Ranking substitutions in a minibinder against a Pseudomonas MarR regulator

The target is a MarR family transcriptional regulator from Pseudomonas.

Target sequence: MARVKKHKVDFGGGRVLALPYRLLVHPAFDNLSPKAIAVLIKLGRNYNGRNNGDLSCTTSTMAKGKGMDAKTLASALAELIEAGLIVRTRENQKGGREHGRARCALYAITWAAIDDCPGKDLEVGPGPPTFKFV

Starting binder sequence: SEENEEEMARLQREHVERLRKDSSPEAIKSILKDFARQVVEKGIASPDDDDYGFYIPAKIFFQ

Predicted starting complex, target first:
Amino acid sequence: MARVKKHKVDFGGGRVLALPYRLLVHPAFDNLSPKAIAVLIKLGRNYNGRNNGDLSCTTSTMAKGKGMDAKTLASALAELIEAGLIVRTRENQKGGREHGRARCALYAITWAAIDDCPGKDLEVGPGPPTFKFV
Amino acid sequence: SEENEEEMARLQREHVERLRKDSSPEAIKSILKDFARQVVEKGIASPDDDDYGFYIPAKIFFQ
Repeated sequence: MARVKKHKVDFGGGRVLALPYRLLVHPAFDNLSPKAIAVLIKLGRNYNGRNNGDLSCTTSTMAKGKGMDAKTLASALAELIEAGLIVRTRENQKGGREHGRARCALYAITWAAIDDCPGKDLEVGPGPPTFKFV
Repeated sequence: SEENEEEMARLQREHVERLRKDSSPEAIKSILKDFARQVVEKGIASPDDDDYGFYIPAKIFFQ
């Protein structure tokens, strides 16, 4: 009953972003800067239950037409890592050849298990949630 | 309790409506902190209750 629709407002069937109450009241979350919270929510929005470890956030995807500059985004991501709320699962790579492709860094939220993201060359294996709620 | 579930749903709708009006990073932080504070102050949920959360239409954050 606690997970029944009575707690969830009907938003017309669209995808909802769930932020656990235990996360919202935790000091690691409460102390985040607004920019870090915005980035965390963007990463969490991309989580689909099967892709934790394959989450990305780039300057072009931070806002509709109003991307966050690269320095600010890097600072927000570093803040989230230091708070223990995300981990980097793959480093970014710059293009190394005339026609080579750059690859963006990938992340996992720590309050969910890391998934097996095949084909993504993750630097960490799948595993249980690592975030410690008090 | 059913009263807590109704109050949670009411808080949920109120805070989502605030996000619809202003979803800047500063507003997001303020609204989420206000939500969490009110849940604690009103005794609606225990800090250990992992069945509750704040649920938001994902479209709001990317307008």

All structures here are computer models, and every effect on binding is predicted from them rather than measured.

The first variant carries R20I and P57V, and its predicted affinity is lower than that of the starting binder, which remains the incumbent. Binder P57, in the strand, rests against target F11, while binder R20, in the first helix, grazes the same ring. The variant cannot be placed reliably on the target. A disturbed fit around F11 is plausible, but neither substitution can be blamed alone.

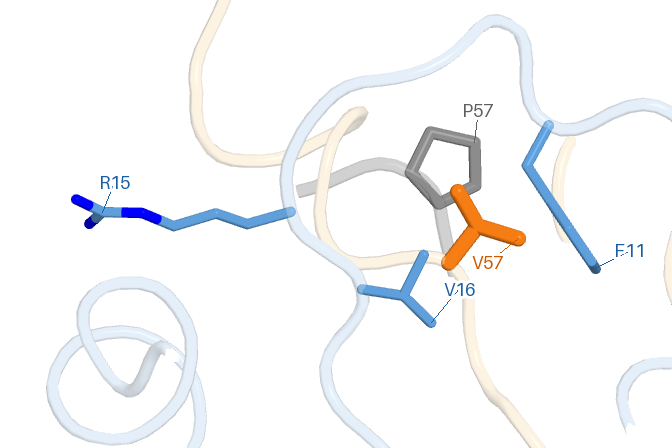
P57V near target F11, R15 and V16, with the old side chain in gray, the new one in orange and target residues in blue. In every panel, a dashed line is a polar contact in that particular model; the discussion ignores those that don't recur across predictions.

Pairing F35A with P47A leaves predicted affinity about the same, and neither is kept. In the binder's second helix, F35 lies against target L24, a contact that alanine does not maintain. Loop position 47 stays peripheral. Binder M8, Y52 and G53 gain contacts with target Y21, which may offset losses here and elsewhere.

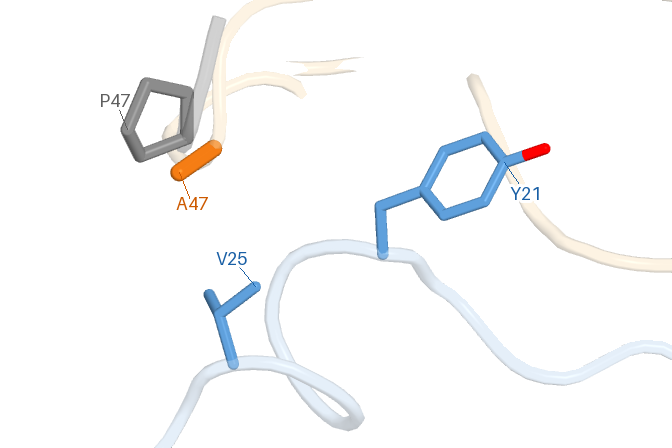
P47A beside target Y21 and V25.

Q63D is computed to be neutral and is not retained. The binder's terminal glutamine only brushes target K64, and aspartate finds no lasting partner, so the added charge appears to go unused.

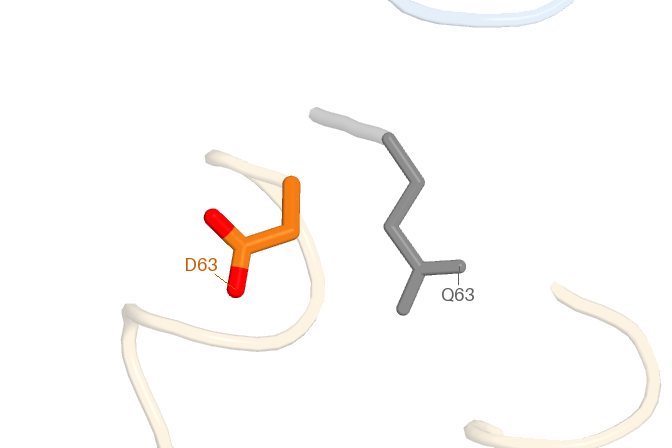
Q63D, with the old binder overlaid on the new pose and no target residue near enough to draw.

The combination of Q12N and F61L is superior by the score and becomes the incumbent. Position 12, in the first helix, touches the target only lightly before and after. In the binder's terminal loop, F61 meets target I41; leucine preserves that contact, reaches target R45 and forms a backbone hydrogen bond with it. Binder I56 also settles against target L17. A smaller hydrophobic side chain may let the loop sit closer, although the two substitutions share the credit.

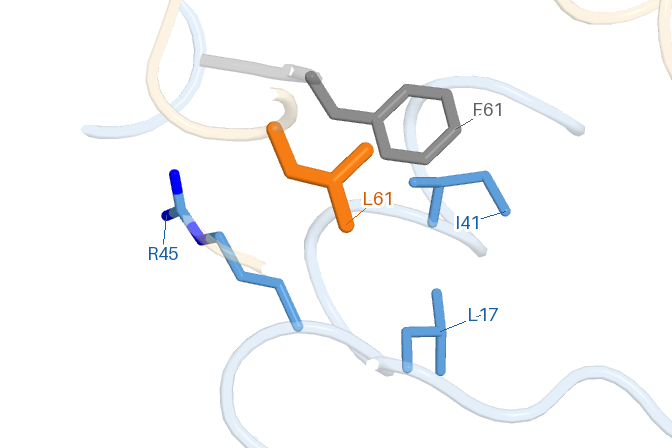
F61L with target L17, I41 and R45.

With K33H and Q63N, predicted affinity is essentially unchanged, so the incumbent stands. Binder K33, in the second helix, forms a salt bridge with target D30, which the shorter, mostly uncharged histidine hardly reaches. Binder N63 has no stable contact. The bridge seems to add little, as is common for charge pairs exposed to water.

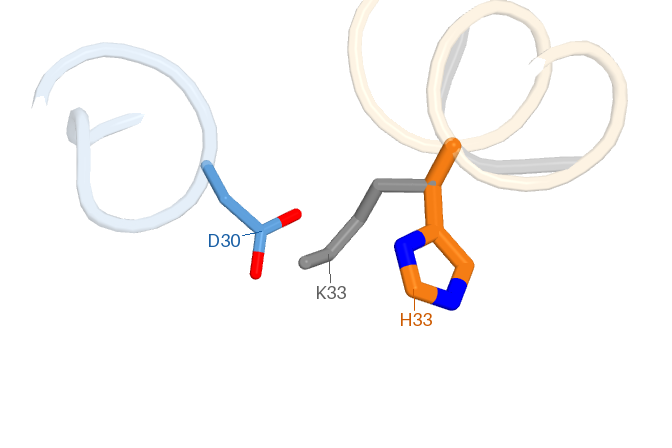
K33H opposite target D30.

M8Y is computed to be unfavorable and is dropped. Methionine at this first-helix position has no persistent contact, whereas tyrosine leans on target V9. Binder R13 and Y55 gain contacts too, while binder D50 loses target R22. These changes do not clearly explain the result, and they show that added contacts need not improve a design.

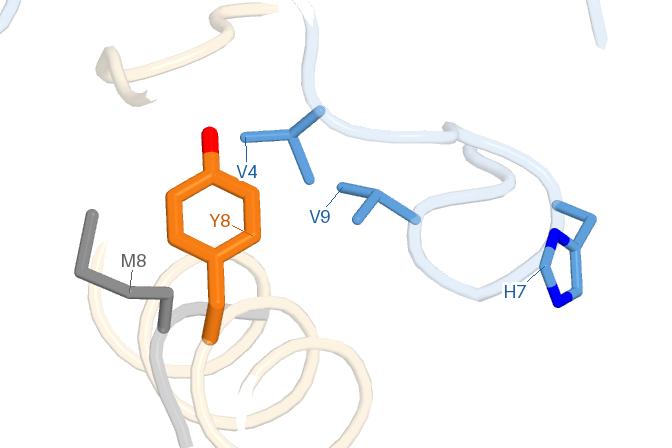
M8Y near target V4, H7 and V9.

Predicted affinity is far lower for E26R with I56R, and both are discarded. Position 26, in the second helix, touches target P34 either way. In the strand, binder I56 lies against target L17 and shares a backbone hydrogen bond with it. Arginine gives up both for a salt bridge and hydrogen bond with target D10. The binder shifts, separating its V16 from target F11 and its L32 from target F29. The likely lesson is that a new charge pair cannot replace strand pairing and hydrophobic burial.

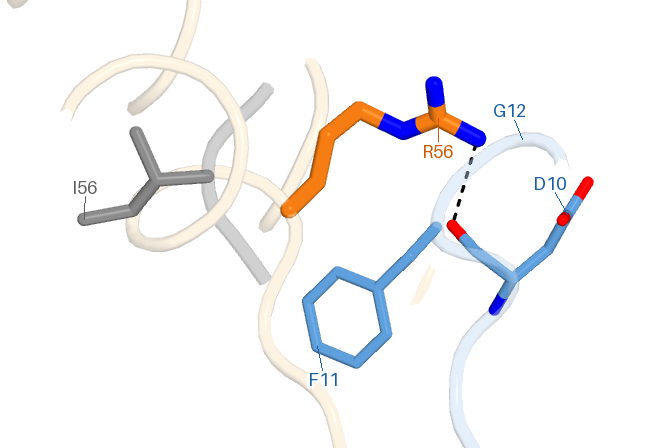
I56R with target D10, F11 and G12, the old binder superimposed on the new pose.

A variant bearing L32V and I56K is far inferior by the score and is rejected. In the incumbent, L32 extends from the second helix into a hydrophobic patch formed by target L19, L24 and F29, while I56 engages target L17. The variant yields no dependable binding arrangement. Valine may underfill the patch, and lysine would bring charge into nonpolar surroundings, but their effects cannot be separated.

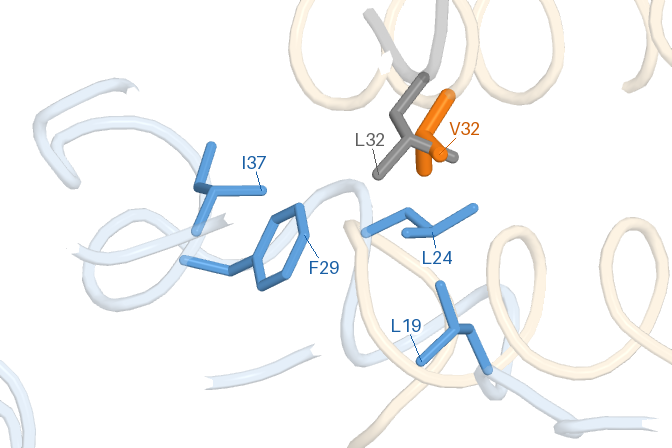
L32V among target L19, L24, F29 and I37, with the variant overlaid on the earlier design's pose.

E6R together with I56L ties with the incumbent, which stays. In the first helix, binder E6 has a salt bridge to target K8 that arginine cannot form. Binder L56 keeps the backbone hydrogen bond to target L17 and moves its side-chain contact to target I41, suggesting that another aliphatic residue can serve here. A new salt bridge between binder D50 and target R3 may compensate for the lost one.

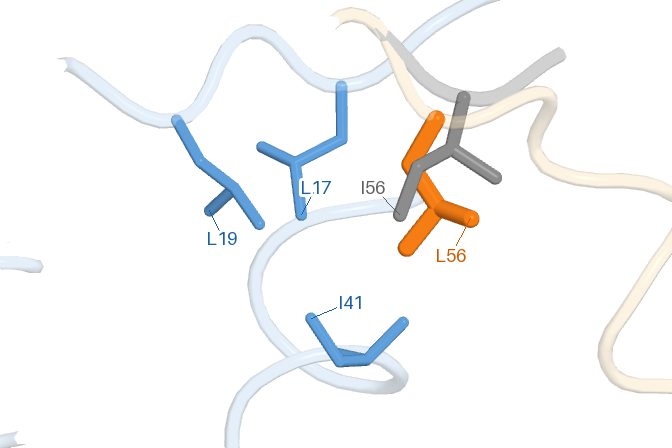
I56L beside target L17, L19 and I41.

D48E makes no appreciable difference to predicted affinity and is set aside. Either acid at this loop position only skims target R22, so the extra length brings no firm interaction.

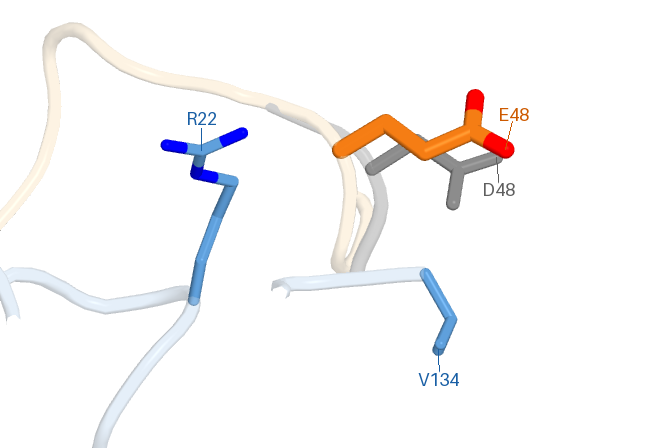
D48E with target R22 and V134.

The substitution V16I is computed to be neutral, and valine stays. Both branched side chains reach from the first helix to target F11, and the additional carbon appears to offer little. Binder D51 loses touch with target R3 at no evident cost.

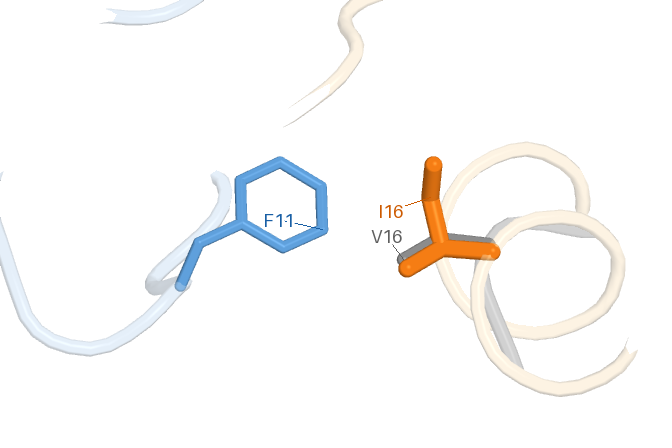
V16I against target F11.

Predicted affinity is higher with V40A, which joins Q12N and F61L in the incumbent. Valine and alanine at this second-helix position both make only glancing contact with target Y21, and binder D51 again parts from target R3. A smaller side chain might ease the helix's fit beside the tyrosine, but the contacts do not establish a cause.

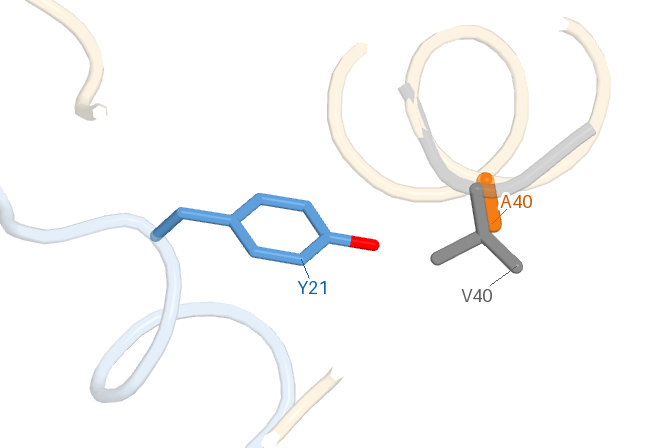
V40A next to target Y21.

Introducing L32W and G53F is computed to be strongly unfavorable, and neither is carried forward. Binder W32 retains target L19, L24 and F29 and adds I37. In the strand, phenylalanine presses against target A18, L19 and P20, where glycine had little contact. Meanwhile, binder A36 loses its backbone hydrogen bond to target Y21, and binder K29 leaves target P34. One or both large rings may wedge the second helix out of its preferred position.

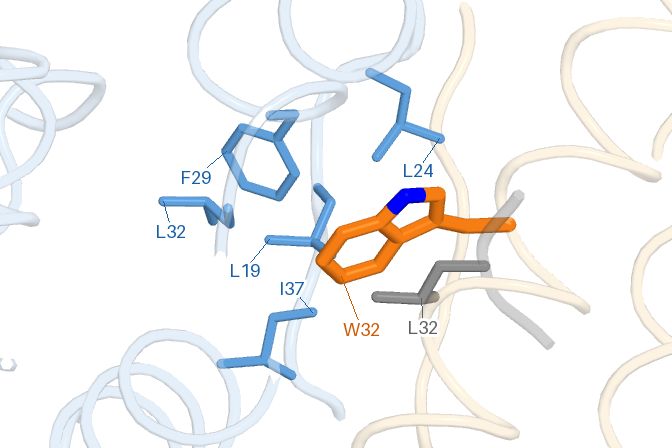
L32W among target L19, L24, F29, L32 and I37.

On the incumbent that now contains A40, D48E leaves predicted affinity level and is not adopted. The side chain remains at the fringe of target R22, and a new contact between binder P47 and target V25 brings no apparent benefit.

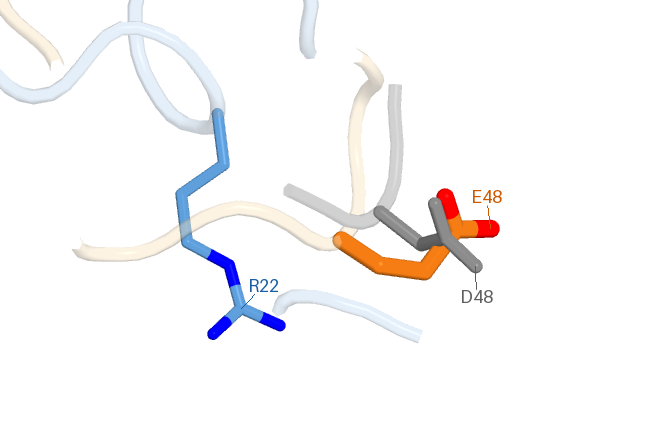
D48E near target R22.

Y52L is comparable to the incumbent by the score, so tyrosine is retained. This binder loop residue loses its contact with target H7 but keeps its backbone hydrogen bond to target Y21, while binder Y55 gains interactions with target K6. The main chain may matter more here than the ring.

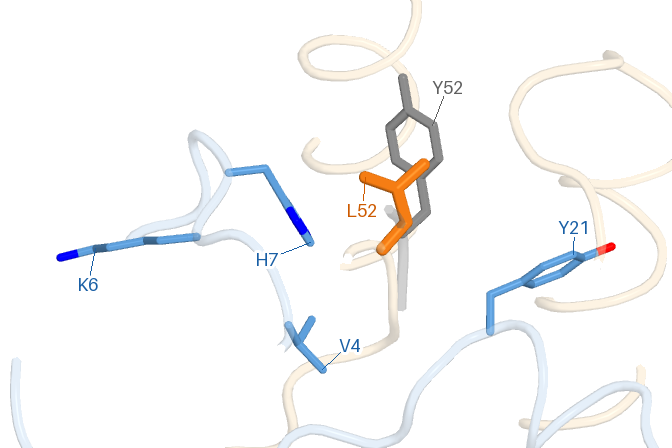
Y52L with target V4, K6, H7 and Y21.

E26R alone is computed to be neutral and is not kept. Arginine, like glutamate, rests against target P34, which has no charge to favor either. This points to I56R as the likely source of the large predicted loss when the two were combined.

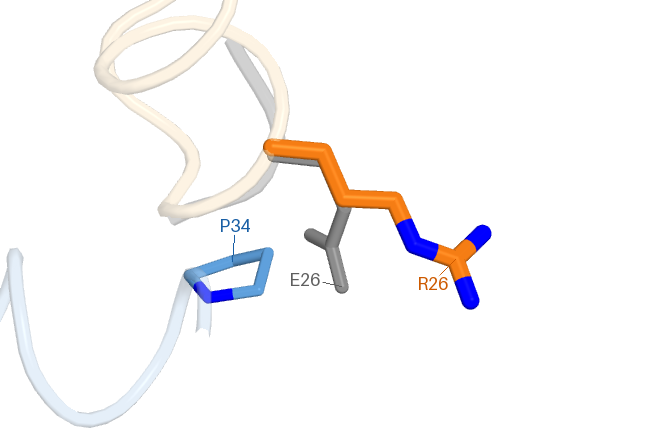
E26R beside target P34.

D50Q is computed to be favorable, and this variant becomes the incumbent. Both residues contact target R22 from the loop before the binder's strand. Removing an acid beside an arginine might look costly, but the aspartate forms no salt bridge with it. The longer, neutral glutamine may fit better, though the unchanged contacts leave the gain unexplained.

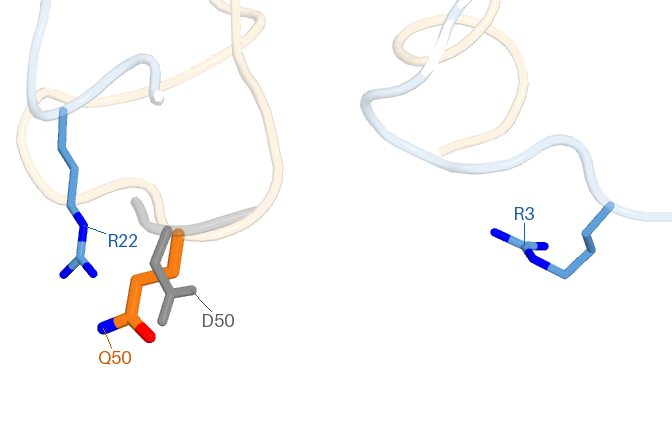
D50Q with target R3 and R22.

With G53N, predicted affinity stays about the same, and the incumbent keeps its glycine. Asparagine lies along target A18, L19 and P20, as phenylalanine did. This strand position thus seems to accept a modest side chain without profiting from it, which does not settle whether a large ring would fit.

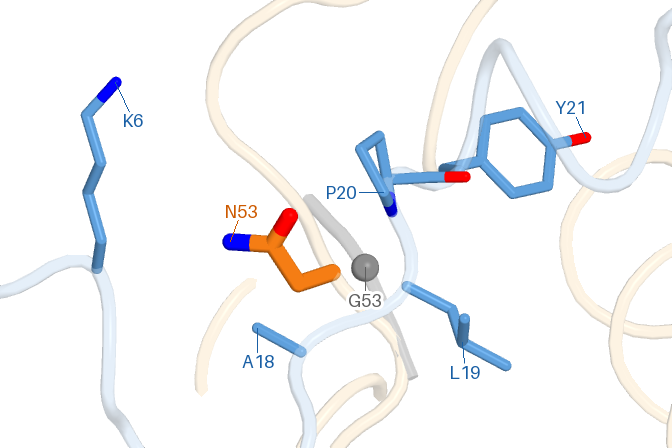
G53N alongside target K6, A18, L19, P20 and Y21.

The best design overall carries Q12N, V40A, D50Q and F61L. Its interface is modelled with confidence, and its predicted affinity is far higher than that of the starting binder.

Final binder sequence: SEENEEEMARLNREHVERLRKDSSPEAIKSILKDFARQVAEKGIASPDDQDYGFYIPAKILFQ

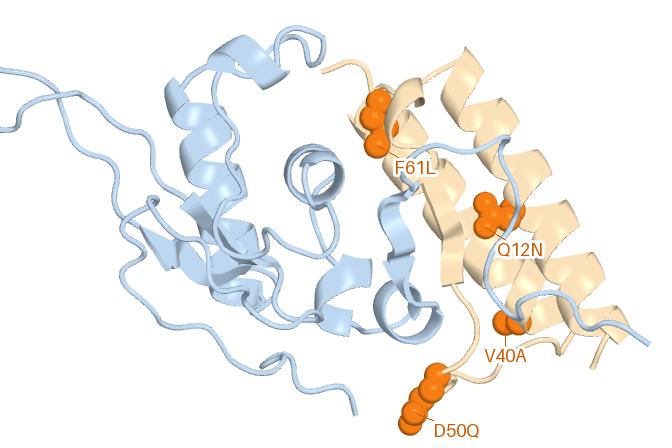
The final complex, with the target in pale blue, the binder in pale orange and the side chains that differ from the start as orange spheres.

For this target, the predictions favor a binder that combines backbone pairing with well-fitted hydrophobic side chains. Binder Y52, F54, I56 and A58 pair through the main chain with target Y21, L19, L17 and R15. Position 56 suits isoleucine or leucine, and leucine at 32 covers the patch of target L19, L24 and F29. Binder V16 and P57 meet target F11, with isoleucine also tolerated at 16.

Around that core, the predictions favor a small alanine at binder position 40, a neutral glutamine at 50, and leucine at 61 together with asparagine at 12. They are largely indifferent to the substitutions tried at 26, 33, 48 and 63. They argue against tyrosine at 8 and, on the evidence of paired substitutions only, against positive charge at 56, valine at 32, large rings at both 32 and 53, and R20I with P57V. Extra contacts are not expected to help when they come at the expense of the strand pairing or the seating of the second helix.